# Mutational analysis of a minibinder against a flavin reductase

The target was a flavin reductase from Spirochaetota.

Target sequence: MSNITKDQLNRAVFEILNVMPGPGLLMLTGSDAEKENLITIGWLQFGIVWGEPTVNVFVRQSRYSYELLQKYDEFTINLLPVPTFNDVLSKCASSSGSYTNKFKDTNLTKVKSKIVNCSSIQEASMVLECKIIFKHDVSINELSDIIVNKFYTDGDYHQIITAKIINIKEK

Starting binder sequence: GDDAVSEFTLTFVIPGDGIDGDDEPTTYEVVFTSRNGEWDKDSPEWQAQLARLRDVLELFWDAYERERRALEALAR

Folding the sequences together gives this model.
Amino acid sequence: MSNITKDQLNRAVFEILNVMPGPGLLMLTGSDAEKENLITIGWLQFGIVWGEPTVNVFVRQSRYSYELLQKYDEFTINLLPVPTFNDVLSKCASSSGSYTNKFKDTNLTKVKSKIVNCSSIQEASMVLECKIIFKHDVSINELSDIIVNKFYTDGDYHQIITAKIINIKEK
Amino acid sequence: GDDAVSEFTLTFVIPGDGIDGDDEPTTYEVVFTSRNGEWDKDSPEWQAQLARLRDVLELFWDAYERERRALEALAR
């Protein structure tokens, strides 16, 4: 069961607006003991599903974080203040993380998360610690033609991931 | 390639309360738009969406509290 409070959730949602609508939010997944990766995400949904406060995130199937999400079931969403971190967010939106140099290229500092096993980013103003409860690979047959033509001309569909928000870490 | 998110949507799926047979969840969308990385956070449209967001968060939390209380009563 989630330990978050009303005030924590409200502050996190409003802080998302402070870091958005820049290049996006910084998602970290993997395992600190093995391999972790960063991607910038721009779409986020909140819900109450299966009795829990949840987020949905969308990760393109071509991204290295997609591979990690098939193995690990936790991630953090790291809210980085703009414009200070615009270059970092841009780099994490466009570059592959199949080699481990994103942390060196961005000078971001990994720190231990409070509840989840994957890392958080020290420079973030807030961190959502998330545990995956549902994953679905989107396919062309599930999309309207307008959406395919606008977002998927390259055939690189998203995975939709529903995760419960189990902790919110504030700076 | 990363010049801007053209639209950012916060979506809240809020369960019905079951009163008068209303079991269907309601989806609320709060939408913020940019163009080429420019945001007009002082605009009336942006401010209206902030006000809508505050209202939606109250509905969201009230629904979560209702579900939490119901689960606690069943676990008693």
């Amino acid at each position: 069961m989630s330990n978050i409070t009303k005030d924590q959730l409200n502050r996190a949602v409003f802080e998302i607006l402070n870091v958005m609508p820049g290049p996006g939010l910084l998602m970290l997944t993997g395992s600190d003991a093995e391999k972790e990766n960063l991607i910038t995400i721009g779409w986020l949904q909140f819900g109450i599903v299966w009795g829990e406060p949840t987020v949905n995130v969308f990760v393109r199937q071509s991204r290295y974080s997609y591979e990690l999400l098939q193995k690990y079931d936790e991630f953090t969403i790291n809210l980085l203040p703009v414009p200070t971190f615009n270059d970092v967010l841009s780099k994490c939106a466009s570059s592959s993380g199949s080699y481990t140099n994103k942390f060196k290229d961005t000078n971001l500092t990994k720190v231990k998360s409070k509840i989840v096993n994957c890392s958080s980013i020290q420079e973030a103003s807030m961190v959502l610690e998330c545990k995956i409860i549902f994953k679905h690979d989107v396919s062309i047959n599930e999309l309207s033609d307008i959406i395919v033509n606008k977002f998927y001309t390259d055939g690189d569909y998203h995975q939709i991931i529903t995760a419960k928000i189990i902790n919110i870490k504030e700076k | 390639g990363d010049d801007a998110v053209s639209e950012f949507t916060l979506t809240f799926v809020i369960p019905g309360d079951g009163i008068d047979g209303d079991d269907e969840p309601t989806t609320y969308e709060v939408v913020f738009t940019s163009r080429n990385g420019e945001w007009d956070k002082d605009s009336p449209e942006w401010q209206a969406q902030l006000a809508r967001l505050r209202d939606v968060l109250e509905l969201f939390w009230d629904a979560y509290e209702r579900e939490r209380r119901a689960l606690e009563a069943l676990a008693r």

All structures and binding effects described here, however plausible, were computed rather than measured.

## 1. W39Y, E58D and E67Q

The first mutant combined W39Y, E58D and E67Q and was predicted to bind more tightly than the starting binder. The binder's loop residue W39 had rested against target P21, whereas tyrosine formed a hydrogen bond with the backbone of target M20, and binder F8 gained contact with P21. On the binder's helix, D58 preserved the salt bridge to target K6, and position 67 remained peripheral. The new hydrogen bond may have helped, although no mutation was tested alone. All three were carried forward as the baseline.

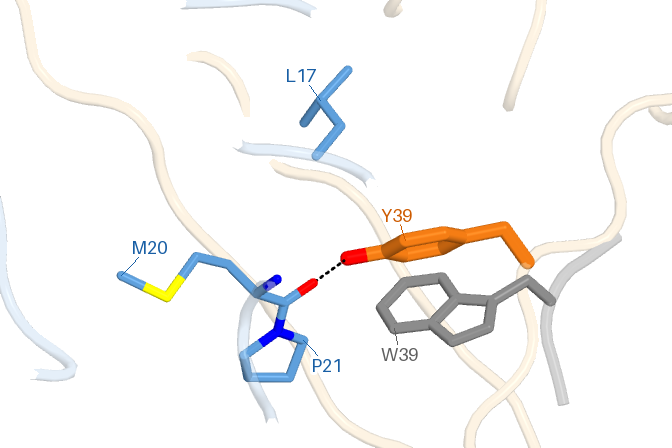
W39Y near target L17, M20 and P21, with the old side chain in gray, the new one in orange and target residues in blue. Dashes in these pictures mark polar contacts in a single prediction; the discussion ignores those that don't recur across predictions.

## 2. L53A and R54L

Together, the helix mutations L53A and R54L were predicted to destabilize the complex severely. Binder L53 had lain against V13 and F14 of the target helix, while R54 only grazed F14. Alanine probably left this hydrophobic patch poorly covered, but the mutant could not be placed reliably on the target, and the two effects were not separated. The baseline was kept.

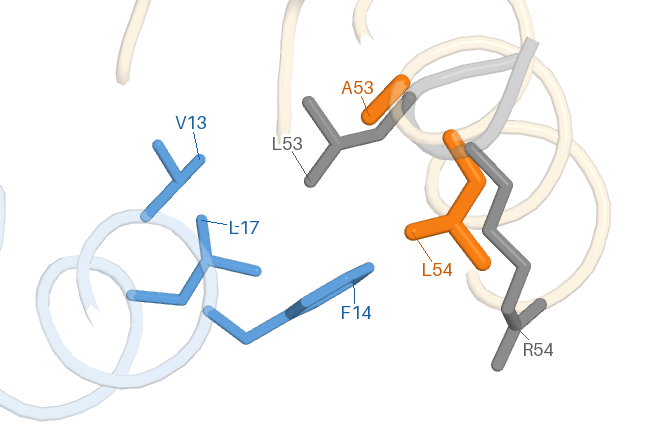
L53A and R54L, overlaid on the earlier pose, with target V13, F14 and L17.

## 3. L10M, L57M and Y64E

With L10M, L57M and Y64E, predicted affinity fell sharply, and no dependable binding mode emerged. In the baseline, the binder's strand residue L10 made only light contacts, L57 covered target N10, V13 and F14, and Y64 met target I48 and P53. Flexible methionines may have fitted less snugly than leucines, or glutamate may have been unsuited to a nonpolar surface. None was retained.

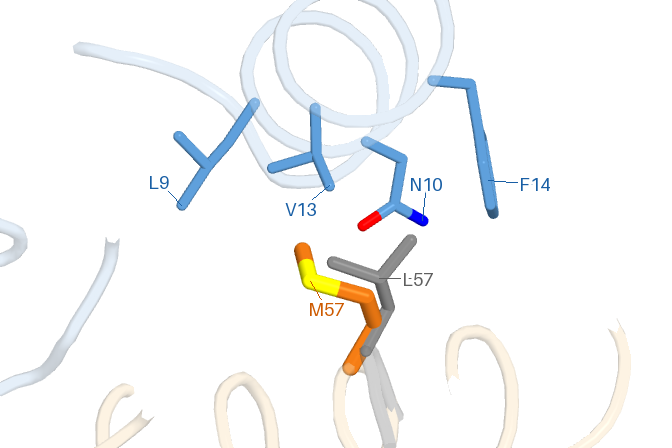
L57M beside target L9, N10, V13 and F14.

## 4. L10D, F12Y and Y64E

The combination of L10D, F12Y and Y64E was predicted to be highly damaging and was discarded. Binder F12 had contacted target V13 and F46, with L10 at the edge of the same patch and Y64 against target I48 and P53. Each mutation added polarity to hydrophobic surroundings, where shedding water is costly. That offered a possible explanation, though the new contacts could not be modelled with confidence.

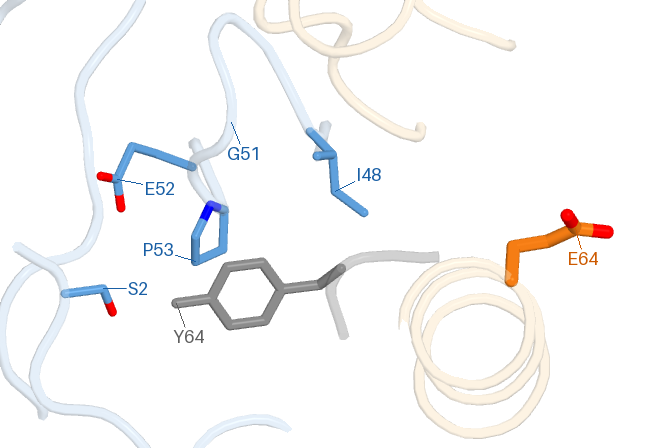
Y64E, overlaid on the earlier pose, with target S2, I48, G51, E52 and P53.

## 5. L53Y

On its own, L53Y was predicted to be very harmful, so the baseline stood. The binder's leucine had fitted against target V13 and F14, whereas tyrosine yielded no credible arrangement of the complex. Considered alongside the earlier mutant containing alanine here, this suggested a site suited to a medium-sized aliphatic side chain, with little room for a rigid ring and its hydroxyl.

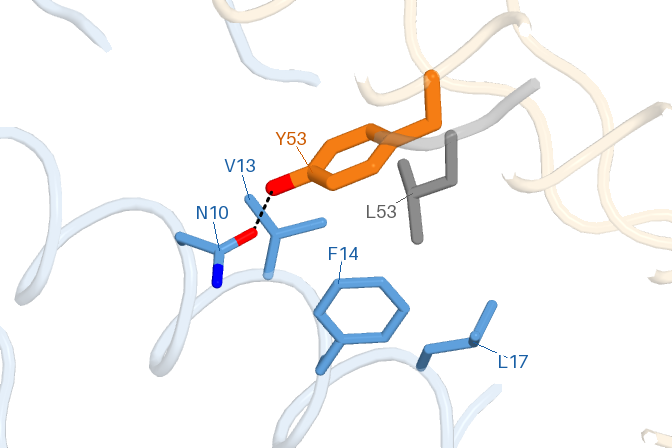
L53Y beside target N10, V13, F14 and L17.

## 6. F12K, F60W and Y64K

A mutant carrying F12K, F60W and Y64K was predicted to bind far more weakly and was set aside. Binder F60 had spanned target L9, G47, I48 and P53, while F12 and Y64 covered neighbouring nonpolar surfaces. The lysines brought charge to those surfaces, and tryptophan demanded more space. Any of these could explain why the binder no longer found a well-defined position.

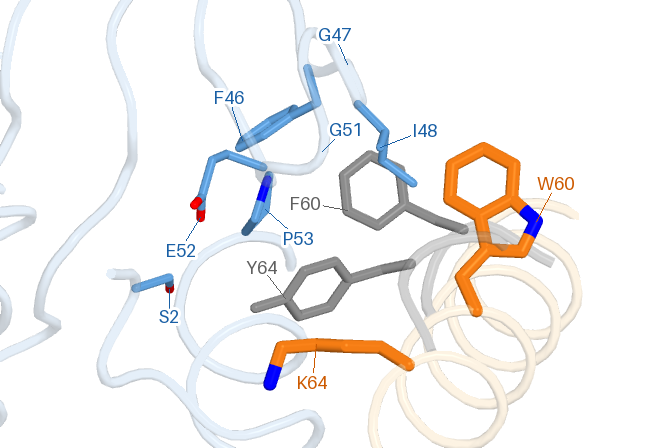
F60W and Y64K, overlaid on the earlier pose, with target F46, G47, I48 and P53 among the residues drawn.

## 7. F8M, T11Y and L57Y

Predicted affinity dropped steeply with F8M, T11Y and L57Y. Binder F8 had covered target I16, L17, M20 and P21, and T11 had adjoined target Q45 while forming a backbone hydrogen bond with target F46. Losing the ring at position 8 may have loosened the fit, or tyrosine at 57 may have crowded the target helix. The modelled complex was too uncertain to distinguish these possibilities, and the baseline was unchanged.

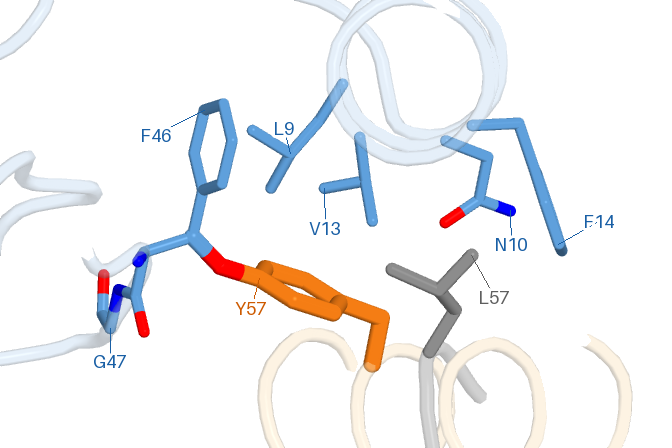
L57Y with target L9, N10, V13, F14, F46 and G47.

## 8. P15R, L57A and A63V

Introducing P15R, L57A and A63V was predicted to destabilize the complex greatly, leaving its geometry unresolved. The binder's loop residue P15 had leaned on target I48, which A63 only brushed, and L57 had covered target N10, V13 and F14. Every replacement of L57 had now appeared in a much poorer mutant, consistent with a preference for leucine, although other mutations always accompanied it. These three were dropped.

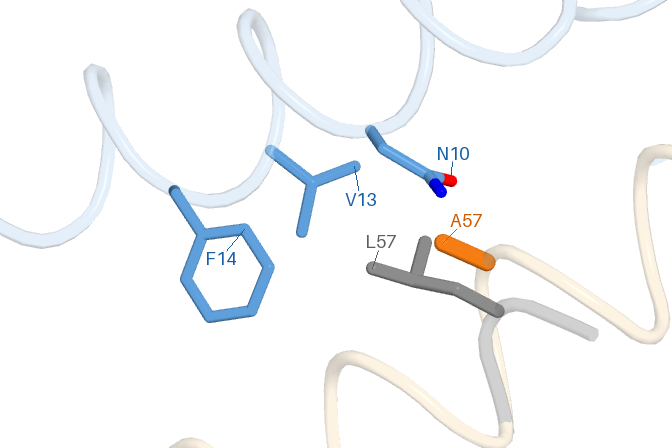
L57A beside target N10, V13 and F14.

## 9. R54E

The single mutation R54E was predicted to be tolerated, with essentially no change from the baseline. Like arginine, glutamate made only glancing contact with target F14. Such indifference to charge reversal suggested that this binder position contributed little, and made L53A the likelier cause of the loss in the second mutant. As there was no gain, R54 was kept.

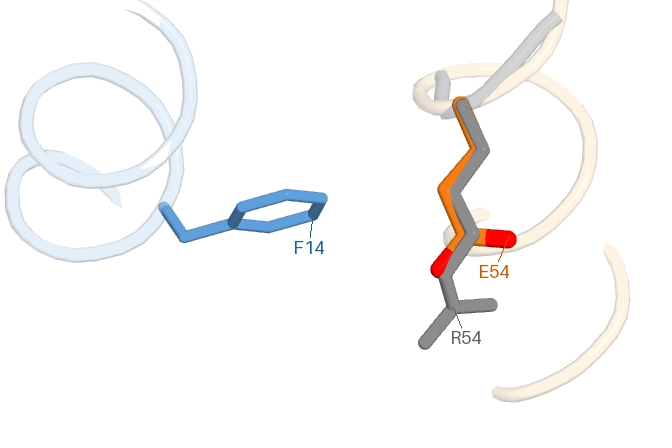
R54E next to target F14.

## 10. F12W, Q67R and R68K

The mutant with F12W, Q67R and R68K was predicted to bind much more weakly and was not adopted. Binder Q67 had only skimmed target I48 and G51, as R68 had target M1, whereas F12 sat firmly against target V13 and F46. An oversized ring at position 12 was therefore the most plausible cause, but it was not isolated, and no reliable structure was available to confirm crowding.

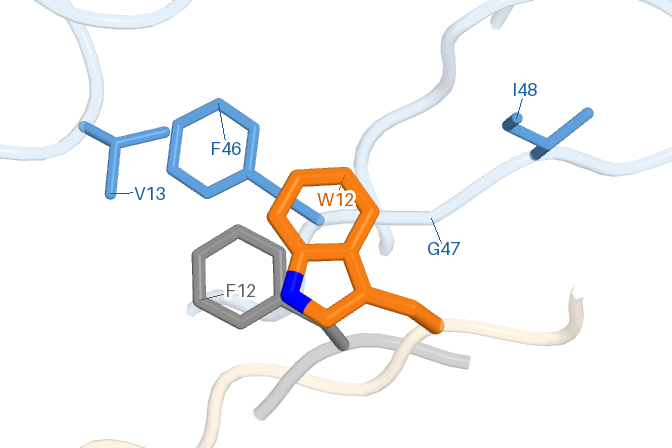
F12W with target V13, F46, G47 and I48.

## 11. A63L

Taken alone, A63L was predicted to be severely damaging. Alanine on the binder's helix had made only slight contact with target I48, yet leucine left the complex without a convincing model. So minor a contact did not explain the result. The site may have been too confined for a larger side chain, which would also fit the earlier mutant containing A63V. Alanine remained in the baseline.

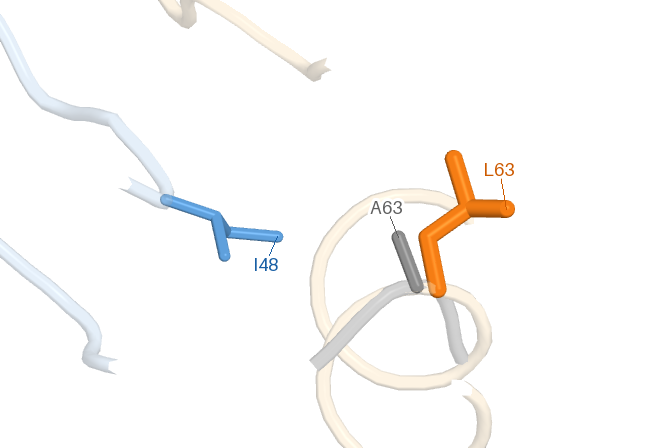
A63L next to target I48.

## 12. F8Y, T11M and F32I

With F8Y, T11M and F32I, predicted affinity fell, though less drastically than in the preceding mutant. Binder Y8 stayed against target M20 and P21 and formed a hydrogen bond with the P21 backbone, but lost the contacts of phenylalanine with I16 and L17. Binder M11 kept the interactions of threonine, and I32, on the second strand, still met target L17.

Binder Y39 also moved its hydrogen bond from the backbone of target M20 to that of L17, and settled against L17 and P21. The added polar contact at position 8 may not have repaid the lost hydrophobic ones, although the mutations were not separated. The baseline was retained.

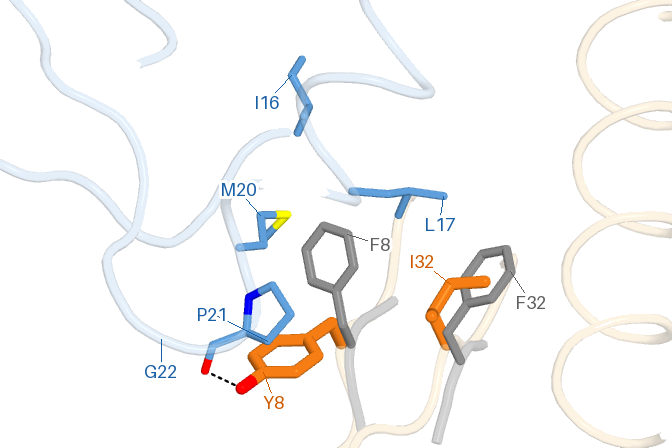
F8Y and F32I with target I16, L17, M20, P21 and G22.

## 13. E7R, L10V and L53F

The set E7R, L10V and L53F was predicted to be strongly harmful and was rejected. Binder E7 had been marginally in contact with target P21, and L10 with the patch around target V13 and F46, while L53 engaged target V13 and F14 closely. No trustworthy pose was obtained. The result resembled that for L53Y, hinting that aromatic bulk was unwelcome even without a hydroxyl, though the strand mutations could have contributed.

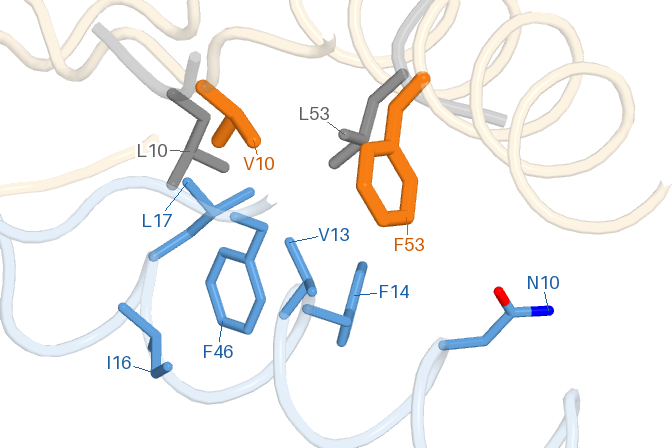
L53F and L10V with target N10, V13, F14, I16, L17 and F46.

## 14. T11Q and F12V

Pairing T11Q with F12V caused a large fall in predicted affinity and left the binder's placement uncertain. Both lay where the binder's first strand ran alongside the target's, T11 beside target Q45 and F12 against target V13 and F46. Since methionine at position 11 had preserved the backbone pairing, suspicion fell more on valine, which was probably too small to replace the ring. Neither was kept.

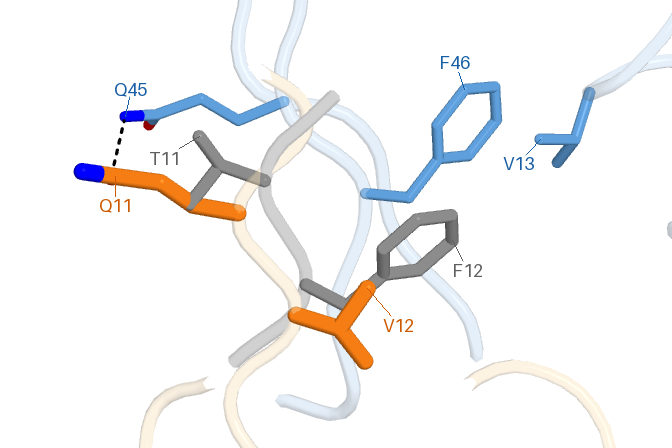
T11Q and F12V with target V13, Q45 and F46.

## 15. V13A, F32M and Y39R

Combined, V13A, F32M and Y39R were predicted to destabilize the complex heavily, and the baseline was again preserved. Binder V13 had formed backbone hydrogen bonds with target F46 and I48, F32 had contacted target L17, and Y39 had bonded to the backbone of target M20. Alanine favors strands less than valine does, and the other mutations removed aromatic rings. Without a dependable model, the cause remained open.

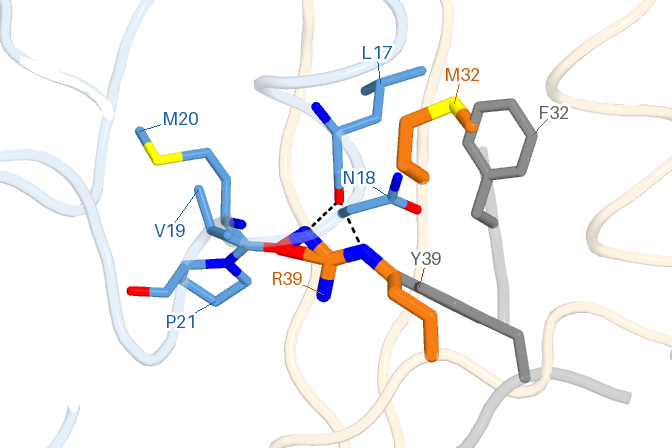
Y39R and F32M with target L17, N18, V19, M20 and P21.

## 16. G21A and W46F

The double mutation G21A and W46F was predicted to stabilize the complex. The binder's loop position 21 had no persistent contact with the target before or after, and its helix position 46 lost a faint contact with target L17. The contacts thus did not explain the gain, which may have arisen from a stiffer loop or a better fit within the binder. Both mutations entered the new baseline.

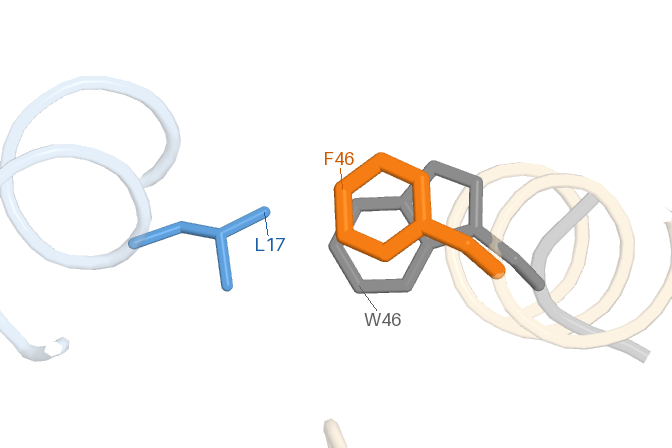
The binder mutation W46F near target L17.

## 17. V13T

When V13T was added, predicted affinity rose, and the mutant became the baseline. Binder T13 made the same backbone hydrogen bonds with target F46 and I48 as valine had, so no new contact accounted for the gain. Threonine shares the β-branched shape that favors strands and that alanine lacks, and its hydroxyl may have suited a partly exposed position.

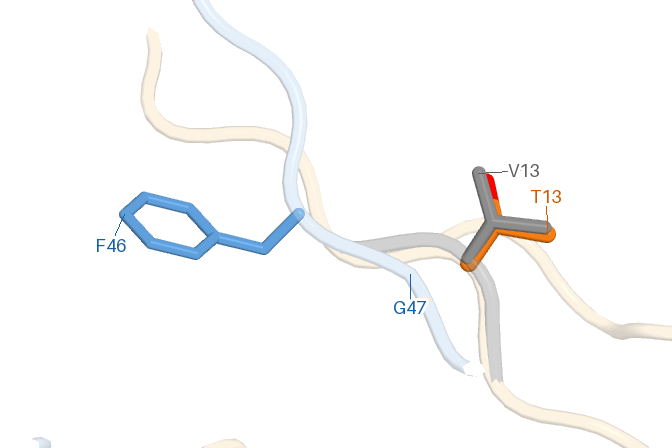
The binder mutation V13T beside target F46 and G47.

## What the predictions favor

The best design overall carried V13T, G21A, W39Y, W46F, E58D and E67Q. It was predicted to bind far more tightly than the starting binder, through a confidently modelled interface.

Final binder sequence: GDDAVSEFTLTFTIPGDGIDADDEPTTYEVVFTSRNGEYDKDSPEFQAQLARLRDVLDLFWDAYERQRRALEALAR

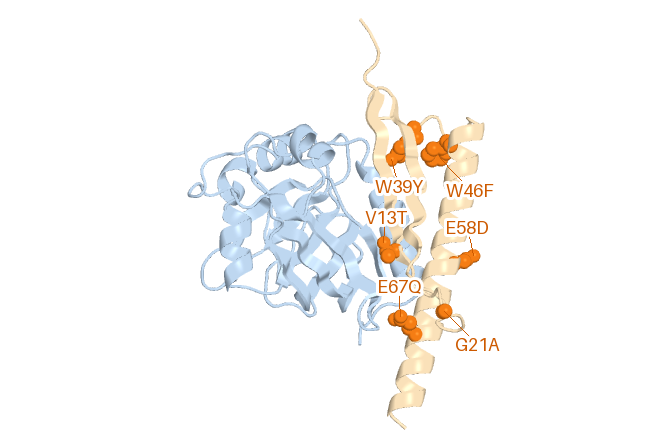
The final complex, with the target in pale blue, the binder in pale orange and side chains that differ from the start as orange spheres.

The predictions favored a binder strand paired through positions 11 and 13 with the backbone of target F46 and I48, with threonine preferred to valine at 13. Hydrophobic side chains covered the target's helix and adjoining strand. Binder F8 and F32 met the area around target L17, F12 bridged target V13 and F46, and L50, L53 and L57 covered target F14, with the last two also reaching V13. Binder F60 and W61 met target L9, while P15, F60 and Y64 surrounded target I48.

Polar interactions accompanied this surface. An acidic residue at binder position 58 paired with target K6, and Y39 bonded to the target backbone, at L17 in the final model. Binder position 54 tolerated either charge.

The clearest changes to avoid were tyrosine at binder position 53 and leucine at 63, each predicted to be very harmful alone. Combined mutants also argued, less directly, against replacing F8, F12 or L57 and against placing charge at 10, 12 or 64. Overall, the predictions favored closely sized nonpolar side chains at the centre of the interface, with polar groups at its edges.